The site on this GIY-YIG domain-containing protein from the Parcubacteria group posed a mixed chemical problem. Lysines and arginines lay among exposed leucines and aromatic rings, so a binder had to cover nonpolar surface without burying positive charges unpaired. The starting binder was an antibody Fv.

Target sequence: MFYTYLLKSQKHNWHYIGSTTDLRERLLTHNAGKVKSTKAYKPFYLIYYEAYPTYSLARKRGLEFKKNSQQKEILFFRLGIK

Starting design: VH: QVQLVQSGAEVKKPGSSVKVSCKASGGTLDDDHTSWVRQAPGQGLEWMGWIDIDDDQTNYAQKFQGRVIITADESSNTAYMELNSLKSEDTAVYYCAKPRGYDTKTKKFGKEDNTYIWGQGTMVTVSS VL: DIVLTQTPLSLPVSLGDQASISCRSSQSLLNSYGEEKLHWYLQKPGQSPKLLIYKVSNRFSGVPDRFSGSGSGTDFTLKISRVEAEDLGVYFCSQEGDRGELTFGAGTKLELK

Computed backbone of the complex, before any changes:
């Protein structure tokens, strides 16, 4: 399975959407400060994920959240994020 | 219409390194991953790896693991492929290629969304 | 690791002939969504590959209907019903794996007798 995931910064009002093959390993990588786009906001909680049968599908869903504010707003509303 | 524009041809000596650039024009690289593929003269195509420009996540073909470094600069909309410890067998045309990604105008993926857009290729010649 | 084996490697034809090119995969290309990311490209000397057929049987925009793709699982075929001069070149099959890795066949050179 391949994953689209949502991180919440533990210390900032900041969220990150990504895709990966291994959620546990990817969260550890983010929290170790080894991801350039997120290291300024570490550490993180993993607060949401979706599973897909291929990386391409997980990547497409992640892009949809990044590029379509309506889809992102619907997700954030359902999760209680302001 | 997205076009991938690559840097010019290079001649290199064995043992040196080459860094080829790939810039998106008329679109962005951040709408999917970018692959590098090479083709030696008279030979088939060989996938080298890809990068996701949004988070610098990479996936390398095992043959090139340890010799290839794929990077990106999101601000310049450019991906790079660096190949180290060059040998004469590395003489090839190097292509960047990316999937047709999310269309921000239509806010969806098209029917042809898993097909690839290819750069024009960069000839790298490795000779003494 | 997936291997794509093309046959024949060279296919001499006369203009107007039907041509048939085989691509065989070492493993089924059918993913859990029932899709096969098997594509066909034509490459002419000095040019990048040009897409002809995507996902086994779908013609890319502007590709003439004399090109057709078929197959499933491990066996795939590209057919050209009537070869024209602009069809000459090297044909490649390709596939995309679950991790986005690409695999290519060795190519089939379509050339005049």
């Amino acid at each position: 399975m391949f994953y689209t995931y949502l991180l919440k910064s533990q210390k900032h009002n900041w969220h990150y959407i990504g895709s990966t093959t291994d959620l546990r390993e990817r969260l550890l990588t983010h929290n170790a400060g080894k991801v350039k786009s997120t290291k300024a906001y570490k550490p993180f909680y993993l607060i949401y994920y979706e599973a897909y049968p291929t990386y391409s599908l997980a990547r497409k869903r992640g892009l949809e959240f990044k590029k379509n504010s309506q889809q992102k707003e619907i997700l954030f509303f359902r999760l209680g994020i302001k | 219409q997205v076009q991938l524009v690559q840097s010019g041809a290079e001649v290199k000596k064995p043992g040196s390194s080459v860094k080829v650039s790939c810039k998106a024009s008329g679109g962005t690289l951040d709408d999917d991953h970018t692959s590098w593929v090479r083709q030696a003269p008279g030979q088939g195509l060989e996938w080298m790896g890809w990068i996701d420009i949004d988070d610098d996540q990479t996936n390398y073909a095992q043959k090139f693991q340890g010799r290839v470094i794929i990077t990106a600069d999101e601000s310049s909309n450019t991906a790079y492929m660096e190949l180290n410890s060059l040998k004469s067998e590395d003489t090839a045309v190097y292509y960047c290629a990316k999937p047709r990604g999310y269309d921000t105008k239509t806010k969806k993926f098209g029917k042809e969304d898993n097909t690839y857009i290819w750069g024009q290729g960069t000839m790298v010649t490795v000779s003494s | 690791d997936i291997v794509l084996t093309q046959t024949p490697l060279s296919l001499p034809v006369s203009l107007g002939d039907q041509a048939s090119i085989s691509c065989r995969s070492s493993q089924s290309l059918l993913n859990s969504y029932g899709e096969e990311k098997l594509h066909w490209y034509l490459q002419k000397p000095g040019q990048s590959p040009k897409l002809l057929i995507y996902k086994v049987s779908n013609r890319f925009s502007g590709v003439p209907d004399r090109f057709s793709g078929s197959g499933s699982g491990t066996d795939f075929t590209l057919k050209i019903s009537r070869v024209e001069a602009e069809d000459l070149g090297v044909y490649f099959c390709s596939q995309e794996g679950d991790r986005g890795e690409l695999t290519f066949g060795a190519g089939t050179k379509l050339e005049l007798k």

All structures and outcomes here were computed predictions, and real binding may differ. Binder residues carry H: or L: for the heavy or light chain, and target residues have no prefix. Numbering is sequential along each chain and follows no antibody scheme.

In the starting model, the CDR-H2 aspartates H:D52, H:D54, H:D55 and H:D56 paired with R59, K66, R26 and K36, respectively, and H:W50 lay against Y55. CDR-H3 covered the helix bearing K60, L63 and K67, while the light chain met F2, T21, P53, Y55 and L57. This design was the first running best.

## Design 1: H:104 and L:32

After T to G at position H:104 and S to T at position L:32, the predicted affinity was about the same. Position H:104, in CDR-H3, had no stable contact with either side chain, and L:32, in CDR-L1, only grazed P53 before and after. Neither peripheral substitution was kept.

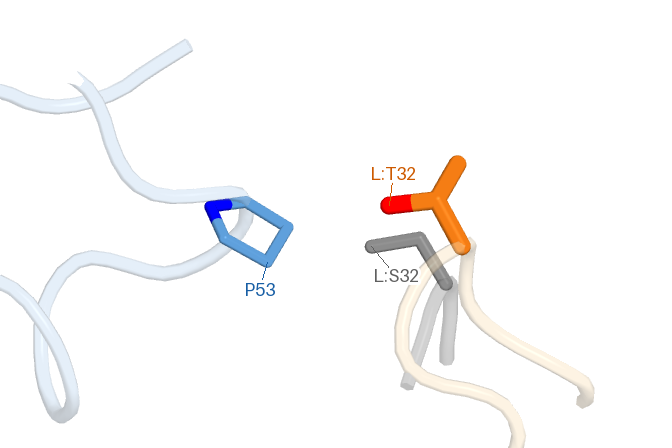
S to T at position L:32 beside P53, with the old side chain gray, the new one orange and target residues blue. Each close-up shows one of several predicted models, with close polar atoms joined by dashes; the description keeps to bonds found in a majority of the models.

## Design 2: H:54 and H:102

D to R at position H:54, with Y to W at position H:102, was expected to weaken binding, and the pair was dropped. H:D54 had formed a salt bridge with K66, and H:Y102 had rested on K67. The variant could not be placed reliably. Repulsion between arginine and K66 was a plausible cause, though the larger ring may have contributed.

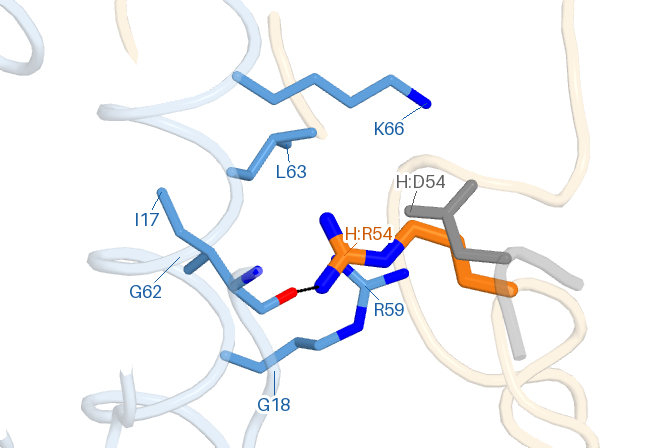
D to R at position H:54, with I17, R59, L63 and K66.

## Design 3: H:57, H:109 and L:98

The short version for Q to P at position H:57, F to W at position H:109 and D to Y at position L:98: likely no change. Proline still touched R26 but lost the glutamine's hydrogen bond to the S19 backbone. Tryptophan kept K60 but not L63, and L:Y98 lost the backbone hydrogen bond to Y55.

The binder shifted, giving up salt bridges to R26 and K60 while gaining packing on Y55 and S56, which may have compensated. The start remained the running best.

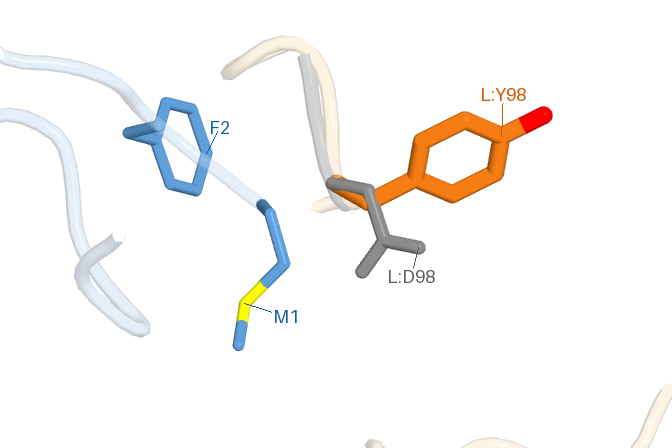
D to Y at position L:98 near M1 and F2, with the old binder overlaid on the new pose.

## Design 4: H:52, H:102 and L:33

With D to M at position H:52, Y to N at position H:102 and Y to W at position L:33, predicted binding went down sharply. The original residues had paired with R59, packed against K67, and covered P53 and L57, respectively. No dependable pose emerged, so the lost charge, lost ring and added bulk could not be weighed separately. All were discarded.

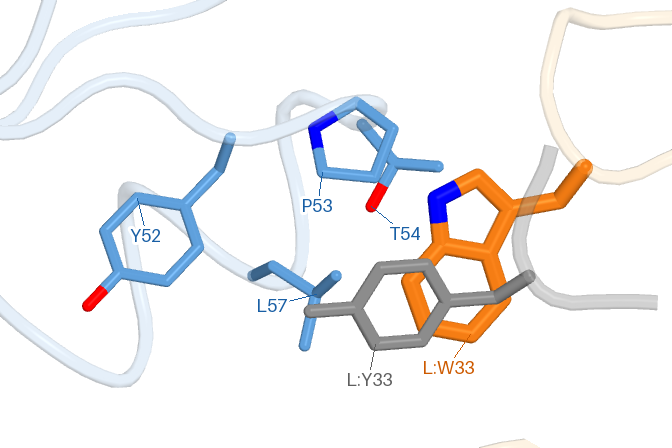
Y to W at position L:33, with Y52, P53, T54 and L57.

## Design 5: H:52, H:57 and H:109

The variant with D to E at position H:52, Q to S at position H:57 and F to Q at position H:109 was one to drop, with weaker predicted binding. Its placement was uncertain. Glutamate kept the charge facing R59 but changed its reach, serine may have been too short for the S19 backbone, and glutamine removed the ring that had covered K60 and L63.

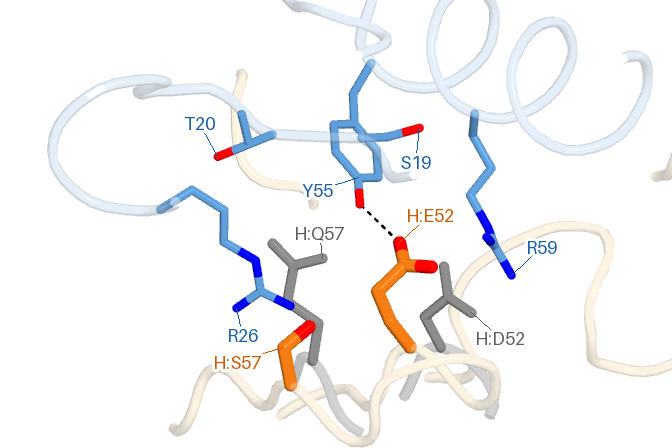
D to E at position H:52 and Q to S at position H:57, with S19, R26, Y55 and R59.

## Design 6: H:102 and L:99

After Y to D at position H:102 and R to T at position L:99, the predicted affinity was far lower, and neither was kept. The tyrosine had packed against K67, while the CDR-L3 arginine had lain against F2 and hydrogen-bonded to T21. Shorter side chains could have given up both patches, but there was no trustworthy pose to check.

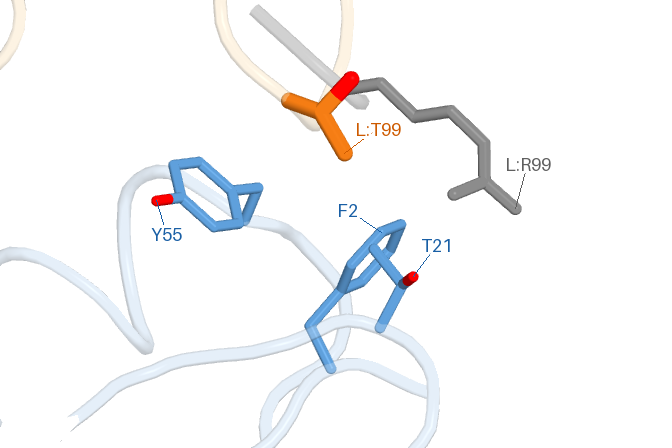
R to T at position L:99 near F2, T21 and Y55, with the variant overlaid on the earlier pose.

## Design 7: H:57 and H:104

Q to K at position H:57, with T to S at position H:104, was expected to weaken binding, and the design was set aside. Its new contacts could not be assigned. Since H:104 had no stable contact and had tolerated glycine, suspicion fell on the lysine, which put a positive charge where glutamine had packed against R26.

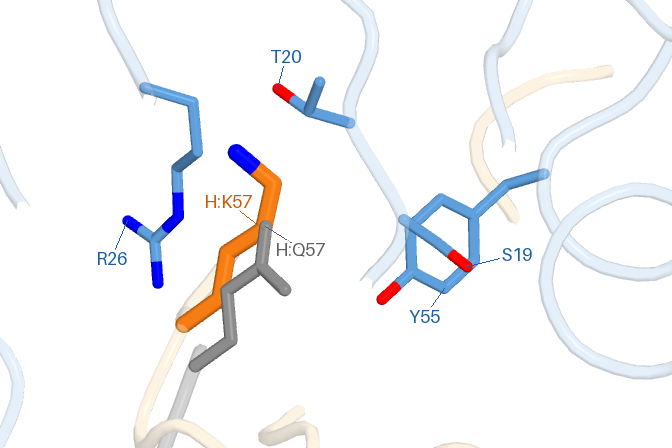
Q to K at position H:57, with S19, T20, R26 and Y55.

## Design 8: H:102 and L:32

The short version for Y to D at position H:102 and S to T at position L:32: likely worse binding. The pose was unresolved, and the running best stood. The threonine had seemed harmless in design 1, which pointed to the aspartate. An acid near K67 might look attractive, but a lysine also offers a long hydrocarbon stem, and a ring apparently suited it better here.

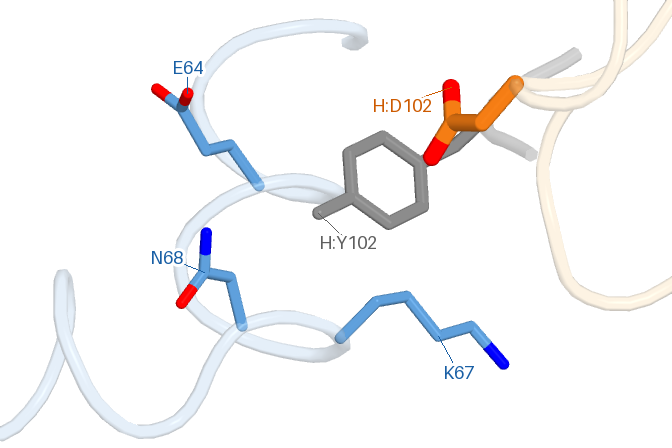
Y to D at position H:102 near E64, K67 and N68, with the variant overlaid on the earlier pose.

## Design 9: H:32 and L:37

With D to Y at position H:32 and K to Y at position L:37, predicted binding went up. In CDR-H1, the aspartate had scarcely reached R59, whereas tyrosine packed against R59 and L63. Position L:37 traded a glancing contact with S56 for one with L57. Elsewhere, H:Y102 gained a hydrogen bond to N68, and L:E96 gained one to S56.

The added packing may have helped, as may removing a lysine near a basic surface. Both substitutions were carried forward in the new running best.

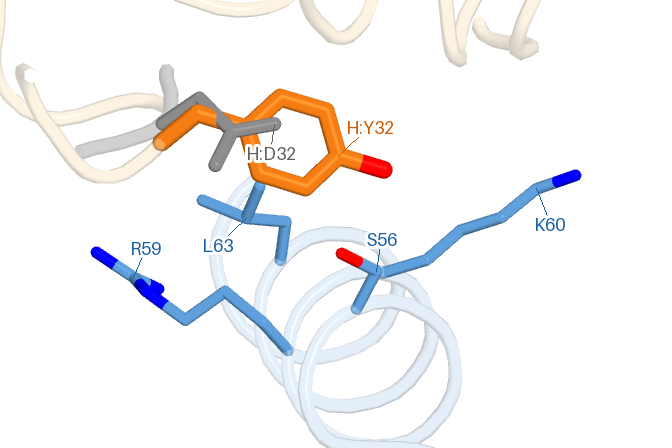
D to Y at position H:32, with S56, R59, K60 and L63.

## Design 10: H:32 and H:114

The variant with Y to L at position H:32 and N to T at position H:114 was rejected, with much weaker predicted binding. It had no well-defined pose. Leucine may have been a poor replacement for the flat ring over R59 and L63. H:N114 only brushed S56 in the running best, but a branched threonine could also have disturbed CDR-H3.

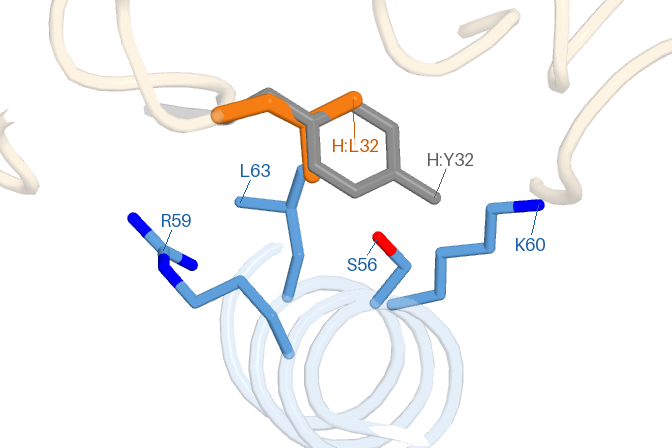
Y to L at position H:32, with S56, R59, K60 and L63.

## Design 11: H:30 and L:98

After D to E at position H:30 and D to P at position L:98, the predicted affinity was essentially unchanged. H:E30 kept its backbone hydrogen bond to R59, while the K67 salt bridge passed to H:D31. Proline preserved both the F2 packing and the backbone hydrogen bond to Y55, suggesting that neither needed an acid. The substitutions were not retained.

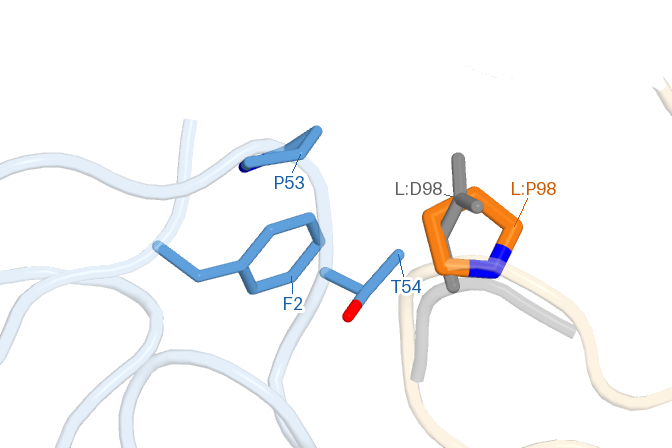
D to P at position L:98, with F2, P53 and T54.

## Design 12: H:32, H:33 and L:98

Y to Q at position H:32, H to V at position H:33 and D to P at position L:98 were expected to leave binding about as it was. Proline again preserved the local contacts. Glutamine gave up the packing on R59 and L63, and valine hardly reached Y55, where histidine had packed. H:Y102 picked up L63, but the contacts did not fully explain this tolerance. Design 9 remained the running best.

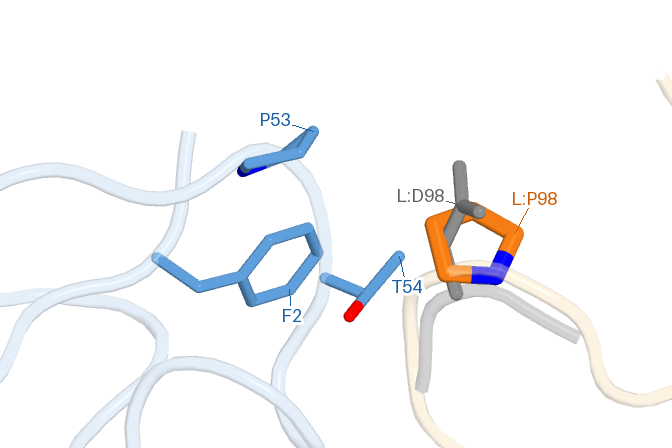
D to P at position L:98, beside F2, P53 and T54.

## Design 13: H:33, H:52 and H:109

The short version for H to W at position H:33, D to L at position H:52 and F to Y at position H:109: likely worse binding. Tryptophan extended the Y55 contact to S56, and tyrosine kept the phenylalanine's packing while adding a hydrogen bond to the K60 backbone. Leucine, however, offered only packing where aspartate had hydrogen-bonded to Y55 and paired with R59. That polar loss may have outweighed the gains, although H:D54 took up R59. None was kept.

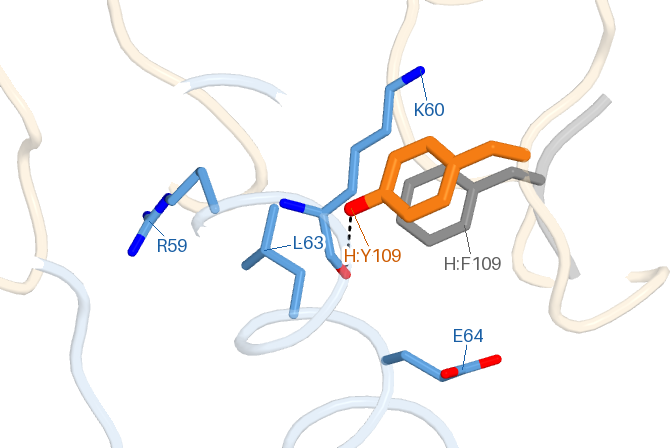
F to Y at position H:109, with R59, K60, L63 and E64.

## Design 14: H:33, H:50 and H:113

With H to F at position H:33, W to V at position H:50 and D to Y at position H:113, predicted binding fell steeply, and the design was dropped. H:H33 and H:W50 had both packed against Y55, and H:D113 had paired with K60. Stripping the large indole from Y55 was a reasonable suspect, but no reliable pose was available to support it.

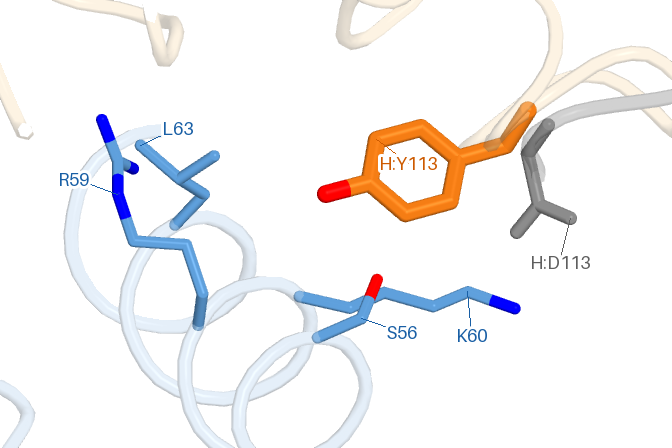
D to Y at position H:113, with S56, R59, K60 and L63.

## Design 15: L:37 and L:99

The variant with Y to R at position L:37 and R to I at position L:99 was one to discard, as it was predicted to bind less well. Isoleucine still packed against F2, and L:R37 skimmed T54 and S56 where tyrosine had skimmed L57. These small differences explained little, though restoring a positive charge at L:37 may have been unfavorable.

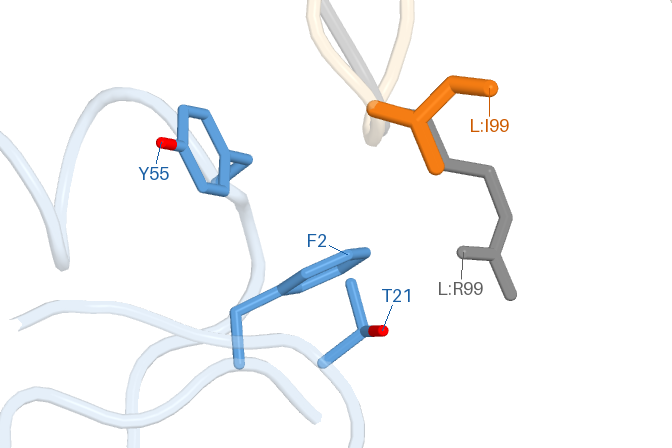
R to I at position L:99, with F2, T21 and Y55.

## Design 16: H:102 and H:113

After Y to F at position H:102 and D to F at position H:113, the predicted affinity was much the same. H:F102 lost the hydrogen bond to N68 but packed against E64, K67 and N68, suggesting that the ring mattered more than the hydroxyl. H:F113 exchanged the K60 salt bridge for packing on L57 and K60. The running best did not change.

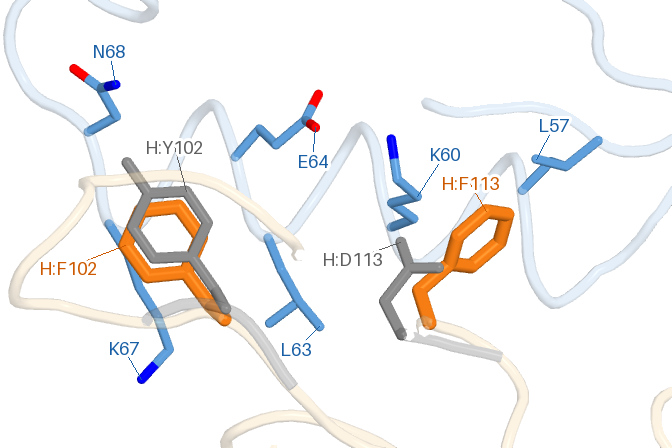
Y to F at position H:102 and D to F at position H:113, with L57, K60, E64, K67 and N68.

## Design 17: H:30, H:53 and L:98

D to E at position H:30, I to M at position H:53 and D to E at position L:98 were expected to improve binding greatly. H:E30 kept the K67 salt bridge and now packed against that lysine, while losing its backbone hydrogen bond to R59. L:E98 retained F2 and Y55 and also reached T54. H:Y32 moved from R59 to K67, and H:D31 paired with R59 as H:D52 lost its packing there and its hydrogen bond to Y55.

The longer acids may have fitted better, but H:E30 had brought no gain in design 11, and H:M53, though without a stable target contact, could have adjusted the loops. The credit belonged to the combination, which became the running best.

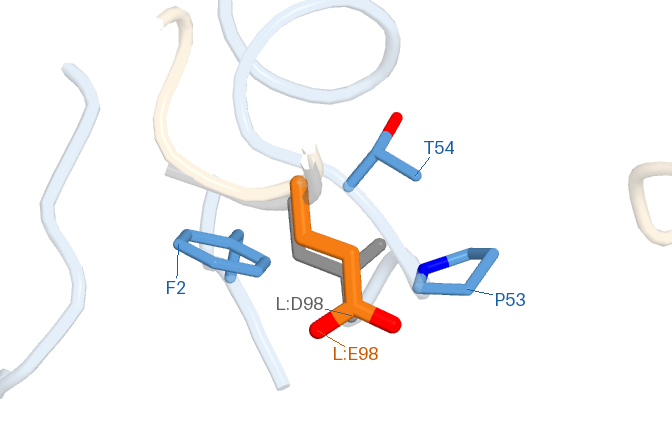
D to E at position L:98, with F2, P53 and T54.

## Design 18: H:56, H:109 and L:33

The short version for D to E at position H:56, F to N at position H:109 and Y to V at position L:33: likely far worse binding. H:E56 gained a salt bridge with K36, but H:N109 let go of K60 and L63, and L:V33 touched P53 instead of L57. H:D31 also lost R59, and H:Y32 lost K67. The new charge pair apparently could not make up for these losses, and the design was dropped.

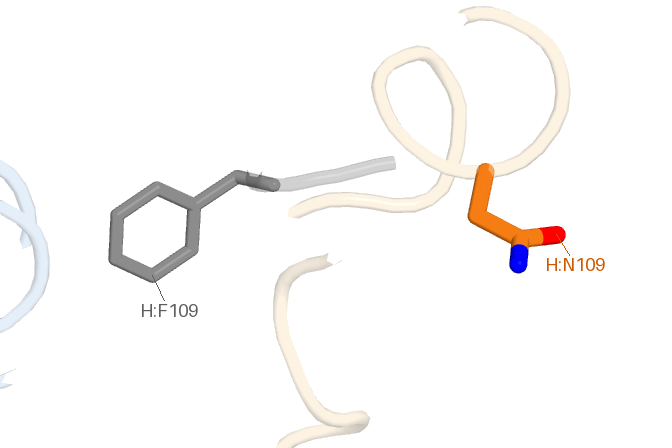
F to N at position H:109, with the old binder overlaid on the new pose and no target residue near enough to draw.

## What the predictions favored

Design 17 was the best overall, with far stronger predicted binding than the start. It carried H:Y32 and L:Y37 from design 9, together with H:E30, H:M53 and L:E98.

Final design: VH: QVQLVQSGAEVKKPGSSVKVSCKASGGTLEDYHTSWVRQAPGQGLEWMGWIDMDDDQTNYAQKFQGRVIITADESSNTAYMELNSLKSEDTAVYYCAKPRGYDTKTKKFGKEDNTYIWGQGTMVTVSS VL: DIVLTQTPLSLPVSLGDQASISCRSSQSLLNSYGEEYLHWYLQKPGQSPKLLIYKVSNRFSGVPDRFSGSGSGTDFTLKISRVEAEDLGVYFCSQEGERGELTFGAGTKLELK

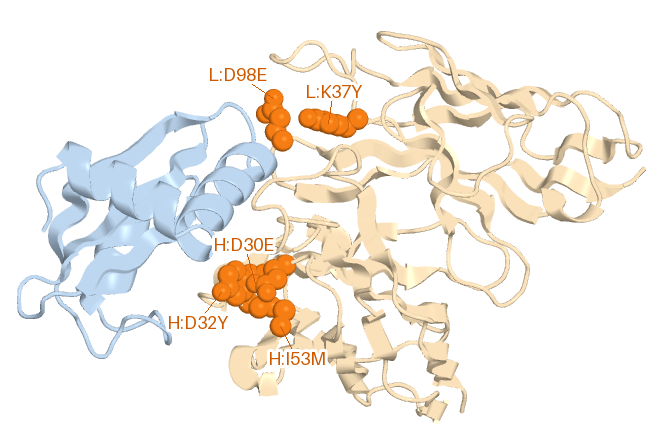
The whole final complex, with the target pale blue, the binder pale orange and side chains that differ from the start as orange spheres.

The predictions favored acids facing the target's basic residues: H:E30 at K67, H:D31 at R59, H:D54 at K66, H:D55 at R26 and H:D113 at K60, although phenylalanine was tolerated at H:113. They also favored rings over the nonpolar patches and lysine stems, with H:Y32, H:Y102 and H:F109 along the helix from K60 to K67, H:H33 and H:W50 at Y55, and L:Y33 at L57. H:Q57 supplied a neutral hydrogen-bonding partner for the S19 backbone. The long side chains of L:E98 and L:R99 covered F2, with the L:98 backbone bonded to that of Y55.

Because substitutions always came in groups, the cautions were inferences. The predictions argued against positive charges at H:54, H:57 and perhaps L:37, and against nonaromatic polar residues at H:102 and H:109. Designs that shrank H:W50 or replaced H:D52 or L:R99 also fared poorly. The favored binder kept its acids within reach of the target's charges while preserving aromatic cover between them.